# Shaping a nanobody against CusF

The target is CusF, a copper-binding protein from Klebsiella. Its binding site here combines a methionine-bearing strand with neighboring loops, offering both nonpolar side chains and exposed backbone.

Target sequence: MNRQDDTVTTYSANGVIKTWRDNSVSIAHSPVAQLNWPAMTMNFALDDYQGEKLAAGQQVNFTFRQTDSGYALVSITAQ

Starting nanobody (VHH): QLQLVESGGGLVQPGGSLRLSCEASGSISSFPGVAWYRQAPGKQRELVAWISSGGDIYYADSVKGRFTISRDNAKNTVYLQMNSLRPEDTAIYYCAAVDIIGGRPVFHWGKGTPVTVSS

Predicted starting complex, target first:
Amino acid sequence: MNRQDDTVTTYSANGVIKTWRDNSVSIAHSPVAQLNWPAMTMNFALDDYQGEKLAAGQQVNFTFRQTDSGYALVSITAQ
Amino acid sequence: QLQLVESGGGLVQPGGSLRLSCEASGSISSFPGVAWYRQAPGKQRELVAWISSGGDIYYADSVKGRFTISRDNAKNTVYLQMNSLRPEDTAIYYCAAVDIIGGRPVFHWGKGTPVTVSS
Repeated sequence: MNRQDDTVTTYSANGVIKTWRDNSVSIAHSPVAQLNWPAMTMNFALDDYQGEKLAAGQQVNFTFRQTDSGYALVSITAQ
Repeated sequence: QLQLVESGGGLVQPGGSLRLSCEASGSISSFPGVAWYRQAPGKQRELVAWISSGGDIYYADSVKGRFTISRDNAKNTVYLQMNSLRPEDTAIYYCAAVDIIGGRPVFHWGKGTPVTVSS
């Protein structure tokens, strides 16, 4: 229970959607300074995502969080 | 398994140039990309430049226009040409190959090559 920590640590990034699958989205993202990541293509789980599907090729801003098995999409919007 | 060895660092005056090399023990082209990072004393390691296996390139704003990353797949080597060097470029420069394993980035770091820019 995260009463005092209602804010889950989330990271912000931008990129281009490569593929959108039933349970994950692949995004070629720009560097993520908060994590000292270079530009790369990563998969983000959709298990907790309840928004609309976006199209491959769209430029997006998105947020994500770390999970036990990788990373999960939190929010995503077209630029 | 993959081993990265940086070379080409040294002492140089402001305005000078250096070319860093990052030689890999295996096929570097099989990785999603290779980056140069740098770390000045007391500071966090920061991304300087990146080149993907597909040829996409990124530079940090602080080095854009002065540094050039390139790759020679036949030699399994990535280069960082550093021109117009400034004292704030002083750092240990690290090469990293980045892979995605189990949904997470995995970094293979070299040992670093020191660069000092000073009169």

All structures and binding effects described here come from calculation, not experiment. Residues are numbered sequentially along each chain, without an antibody numbering scheme. Each step mutates the running best, initially the starting nanobody, and is compared with it.

## CDR3 and the target's methionines

What does I100L/G102A/R104Y do in the binder's CDR3 loop? It is predicted to impair binding. Beforehand, the binder's Ile100 rests on target Met42, and its Gly102 grazes target Ser69 and Gly70. Its Arg104 lies along target Gln66, Gly70 and Tyr71 and hydrogen-bonds to the backbone of Thr67 and Asp68. The variant cannot be placed reliably. Losing arginine's hydrogen bonds may matter, but the three mutations cannot be judged separately.

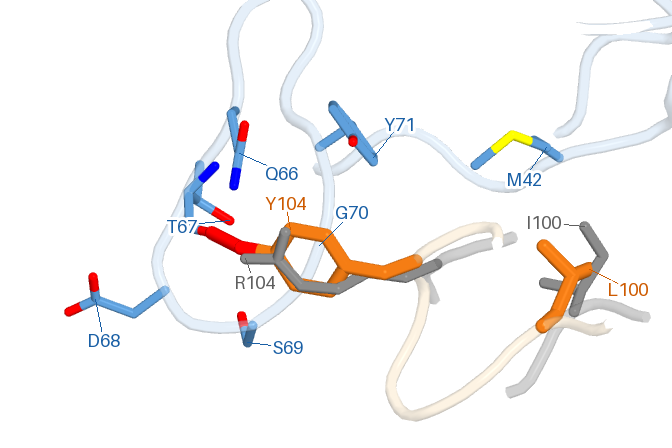
R104Y and I100L near target Met42 and Gln66 through Tyr71, with old side chains gray, new ones orange and target residues blue. Each close-up shows one of several predicted models, with close polar atoms joined by dashes; only those that persist from model to model count as bonds in the text.

How does P105L fare in the same loop? The calculation strongly disfavors it. The binder's Pro105 sits against target Trp37, Met40 and Met42, whereas leucine yields no dependable binding arrangement. Leucine is also nonpolar, so proline's compact ring or its restraint on the backbone probably matters.

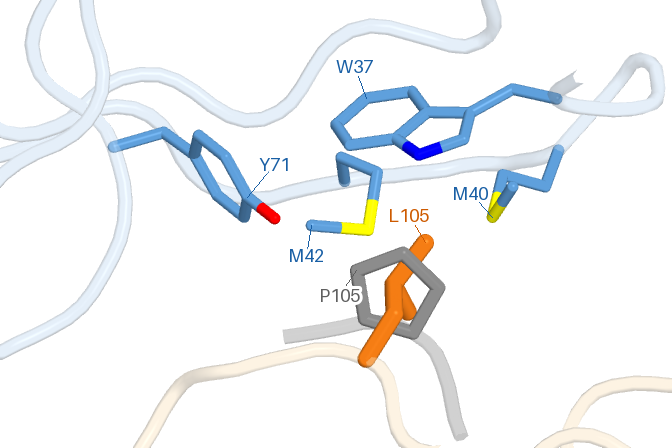
P105L beside target Trp37, Met40, Met42 and Tyr71.

What happens when G103L adds a side chain to CDR3? The variant is expected to be a weaker binder. The binder's Gly103 only brushes target Met42, Ser69, Gly70 and Tyr71. With leucine the docking is uncertain, so a poor fit for a bulky nonpolar group remains an inference.

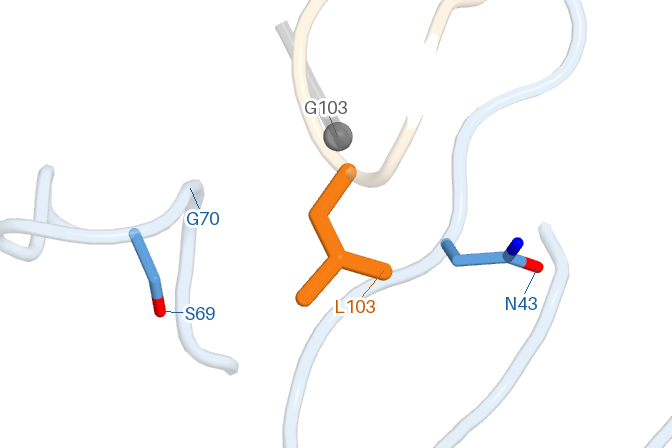
G103L near target Asn43, Ser69 and Gly70.

## Around target Pro31 and the stretch from Pro38 to Met42

What follows from W50R in CDR2? Predicted binding falls sharply. The binder's Trp50 covers target Pro38 and Ala39 and hydrogen-bonds to the Ala39 backbone. No trustworthy complex emerges with arginine, which can donate hydrogen bonds but presumably cannot replace the broad aromatic surface.

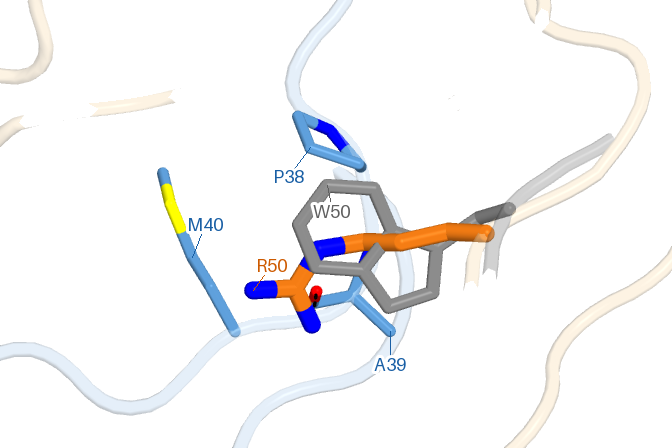
W50R beside target Pro38, Ala39 and Met40.

And I100K, back in CDR3? This mutation is disfavored by the calculation. It replaces the branched hydrocarbon lying on target Met42 with a flexible, charged chain. The new placement is unclear, but charge plausibly suits that methionine less well.

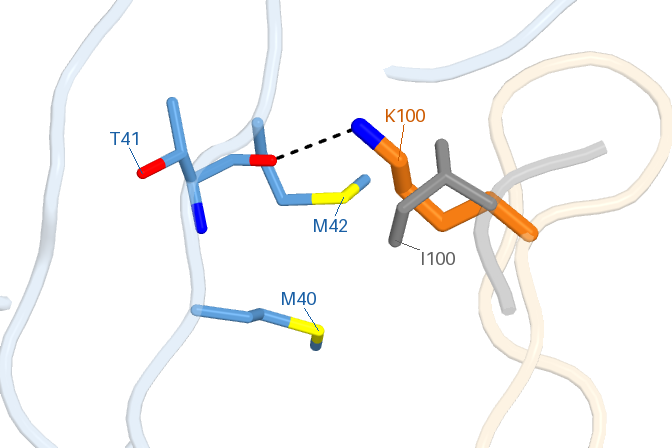
I100K with target Met40, Thr41 and Met42.

Does V98T, early in CDR3, make a difference? Predicted binding is about the same, and the mutation is not kept. The binder's Val98 lightly touches target Pro38 and Met40, while the similarly shaped but polar threonine grazes only Pro38. Such marginal contacts apparently count for little.

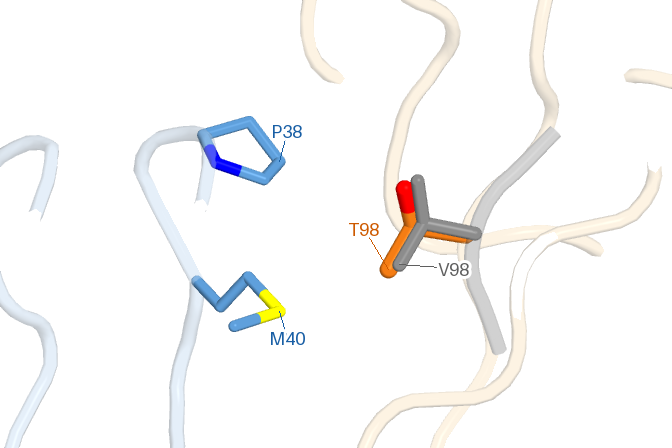
V98T near target Pro38 and Met40.

What comes of Y58D in CDR2? It is predicted to improve binding and joins the running best. The binder's Tyr58 leans on target Pro31, whereas the smaller, negatively charged aspartate makes no lasting target contact. The contacts do not explain the gain.

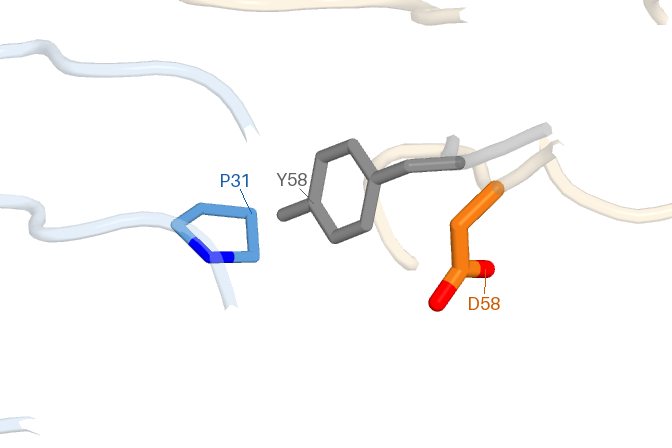
Y58D beside target Pro31.

## The target loops opposite CDR3 and CDR2

How does the design respond to R104Q in CDR3? A weaker binder is expected. The binder's Arg104 lies against target Gln66 and Gly70 and hydrogen-bonds to the Thr67 and Asp68 backbone. Glutamine merely skims this loop and loses those bonds, suggesting that arginine's reach and hydrogen-bond donors suit the exposed backbone.

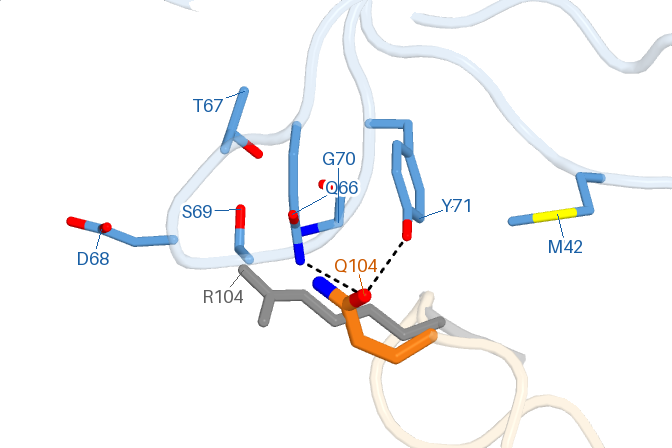
R104Q with target Met42 and Gln66 through Tyr71.

What does W50M do in CDR2? The calculation disfavors it. Methionine rests on target Pro38 and Ala39, just as tryptophan does in the running best, so the partners alone do not explain the loss. As with arginine, a flexible chain may be a poor substitute for a broad, rigid ring.

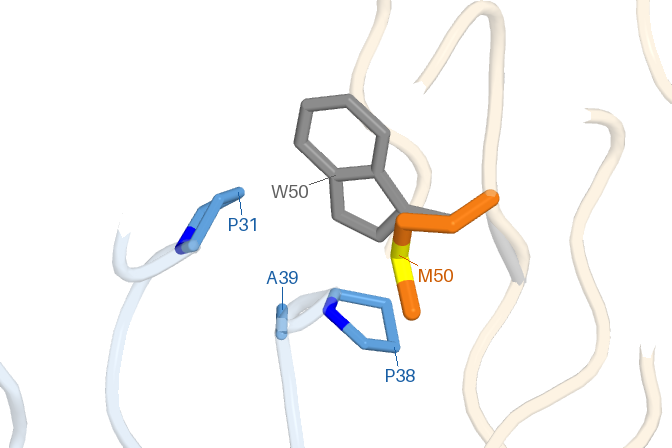
W50M near target Pro31, Pro38 and Ala39.

What about P105G in CDR3? It is predicted to impair binding severely. In the running best, the binder's Pro105 nestles among target Trp37, Met40, Met42 and Tyr71, while the glycine variant has no reliable placement. Glycine removes the ring and frees the backbone, and either change could be costly.

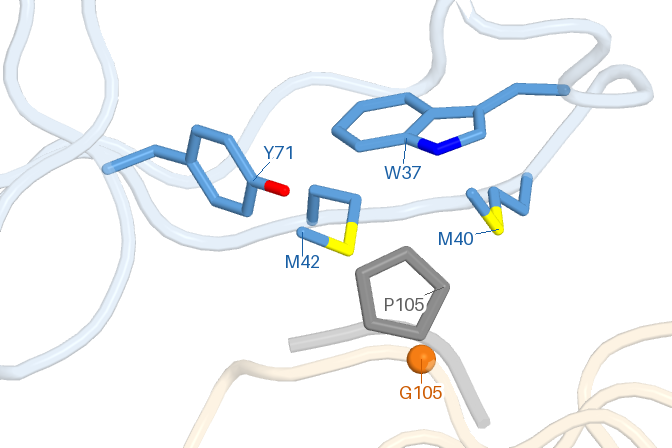
P105G, laid onto the earlier design's pose, with target Trp37, Met40, Met42 and Tyr71.

How does P32A/A35R/P105K, spanning CDR1 and CDR3, turn out? It is expected to be a much weaker binder. The binder's Pro32 only grazes target Met40, and its Ala35 has no stable contact, but its Pro105 occupies the nonpolar patch. The variant's docking is unresolved. Earlier steps make P105K a likely cause, although the CDR1 mutations may contribute.

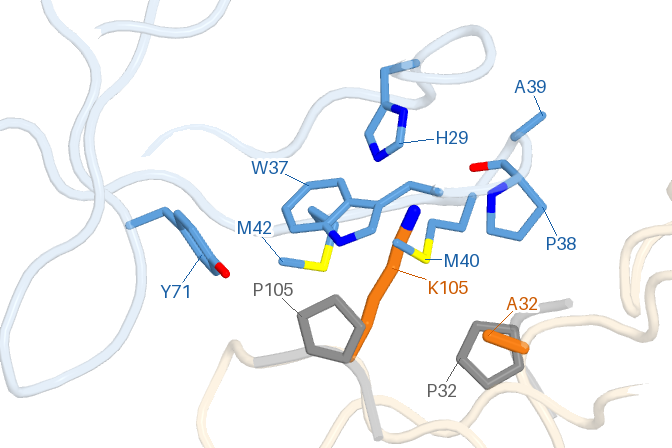
P105K and P32A, laid onto the earlier design's pose, with target residues including Trp37, Met40, Met42 and Tyr71.

## The CDR3 tip and its neighbors

What is the effect of G103N? It is favored by the calculation and is carried forward with Y58D. The binder's new Asn103 keeps glycine's light contacts with target Met42, Gly70 and Tyr71 and also brushes Asn43 and Ser69. Meanwhile, binder Arg104 stops resting on target Gln66. A small polar group may suit this partly polar edge better than leucine does, though no hydrogen bond appears to confirm that.

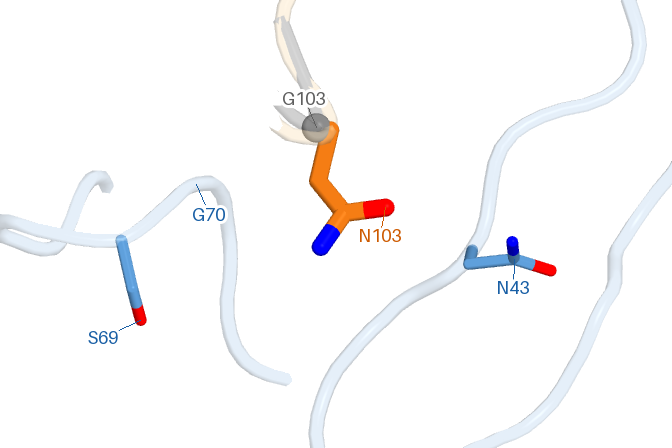
G103N near target Asn43, Ser69 and Gly70.

Where does D58P/I100T/N103L lead? Predicted binding drops steeply. The binder's Pro58 loses the faint touch that Asp58 now makes with target Pro31. Its Thr100 keeps target Met42, adds Met40 and hydrogen-bonds to the Thr41 backbone. Its Leu103 trades asparagine's light contacts for packing against target Ser69, and its Arg104 regains target Gln66. These contacts do not account for the loss. Leucine at 103 is also disfavored on its own in the starting design, but its share here is unknown.

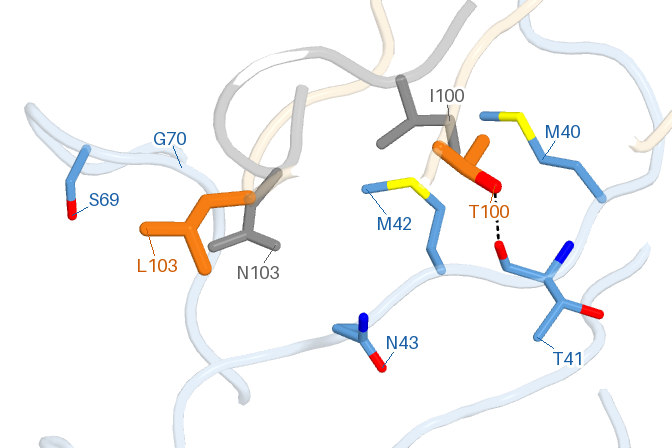
N103L and I100T with target Met40 through Asn43, Ser69 and Gly70.

How does an aromatic ring fare in P105Y? The calculation heavily disfavors it. Proline's fit against target Trp37, Met40 and Met42 gives way to an uncertain complex. Alongside the leucine and glycine results, this suggests a need for proline's particular shape and stiffness.

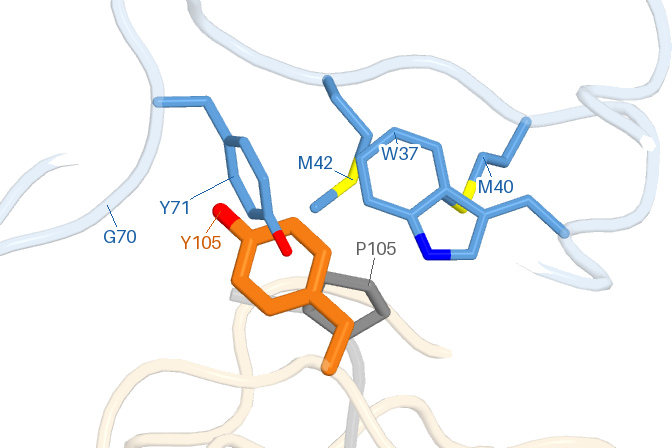
P105Y beside target Trp37, Met40, Met42, Gly70 and Tyr71.

What happens with D58Y/G102R/N103G? A far weaker binder is predicted. The binder's Tyr58 again leans on target Pro31, its Arg102 grazes target Gly70 as well as Ser69, and its Gly103 no longer reaches target Asn43. Binder Trp50 and Arg104 gain packing on target Met40 and Gln66, respectively. Undoing two favored mutations may explain the decline, so G102R cannot be singled out.

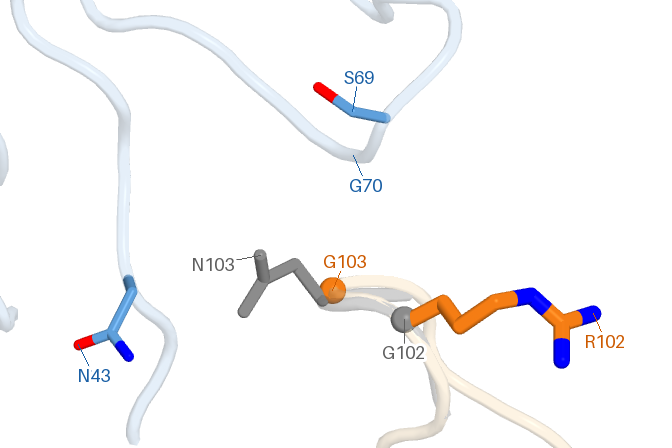
N103G and G102R near target Asn43, Ser69 and Gly70.

## The binder's periphery and the Met42 contact

What does S29D/P32D/I57T do in CDR1 and CDR2? It is predicted to improve binding, and all three mutations enter the running best. None of these binder positions holds a persistent target contact before or after, and binder Trp50 loses its packing on target Ala39. The contacts leave the gain unexplained. Added negative charge or altered loop shape might contribute, but no single mutation can be credited.

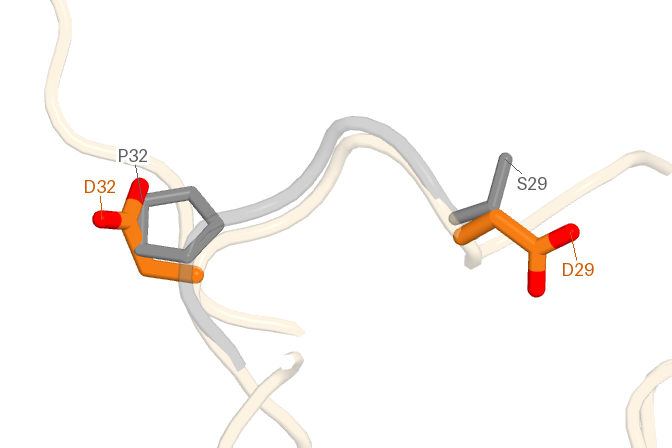
S29D and P32D, with no target residue close enough to be drawn.

How does I100R fare in CDR3? It is disfavored by the calculation, so isoleucine stays. Arginine preserves the contact with target Met42 and adds a hydrogen bond to the Thr41 backbone. Taken with the lysine result, this suggests that a long, charged chain costs more here than an extra hydrogen bond repays.

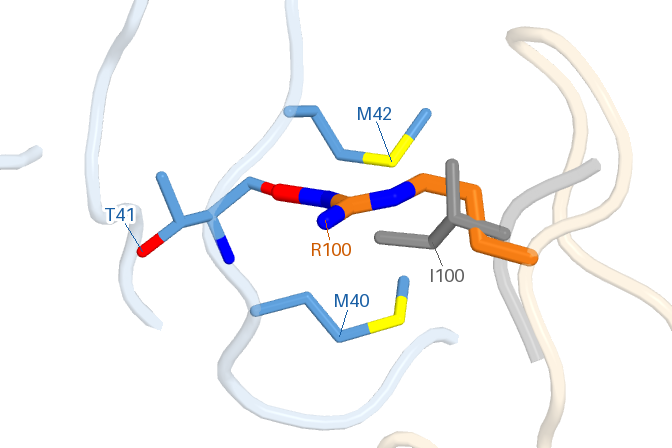
I100R beside target Met40, Thr41 and Met42.

## The whole interface

The overall best design carries S29D/P32D/I57T/Y58D/G103N. It is expected to be a much stronger binder than the starting nanobody, and its interface is modelled with confidence.

Final sequence: QLQLVESGGGLVQPGGSLRLSCEASGSIDSFDGVAWYRQAPGKQRELVAWISSGGDTDYADSVKGRFTISRDNAKNTVYLQMNSLRPEDTAIYYCAAVDIIGNRPVFHWGKGTPVTVSS

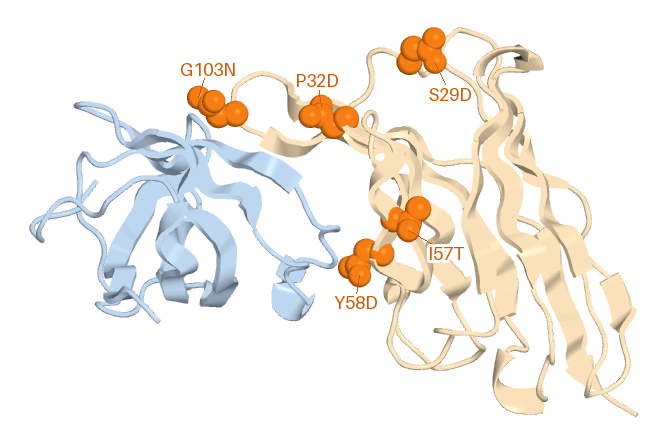
The final complex, with CusF pale blue, the binder pale orange and side chains that differ from the start shown as orange spheres.

The predictions favor a binder that preserves a closely fitted nonpolar center. This means a rigid Pro105 against target Trp37, Met40 and Met42, and a branched Ile100 on target Met42. It also means a broad Trp50 over target Pro38 and Met40, hydrogen-bonded to the Ala39 backbone. Beside this center, the binder's long Arg104 bonds to the backbone of target Thr67 and Asp68.

Other contacts are never tested by mutation. The binder's Phe107 lies on target Trp37 and Pro38. Its framework residues Tyr37, Arg45 and Leu47 hydrogen-bond with target Asn36, and Leu47 also meets target Pro31 and Pro38.

The predicted gains lie around the binder's edges: asparagine at 103, aspartate at 58, and Asp29, Asp32 and Thr57 as a group. The calculations argue against replacing Pro105 or Trp50, shortening Arg104 to glutamine, or placing positive charge at 100 or leucine at 103. Extra contacts alone are an unreliable guide, and what the predictions favor is an intact center with selected polar changes around it.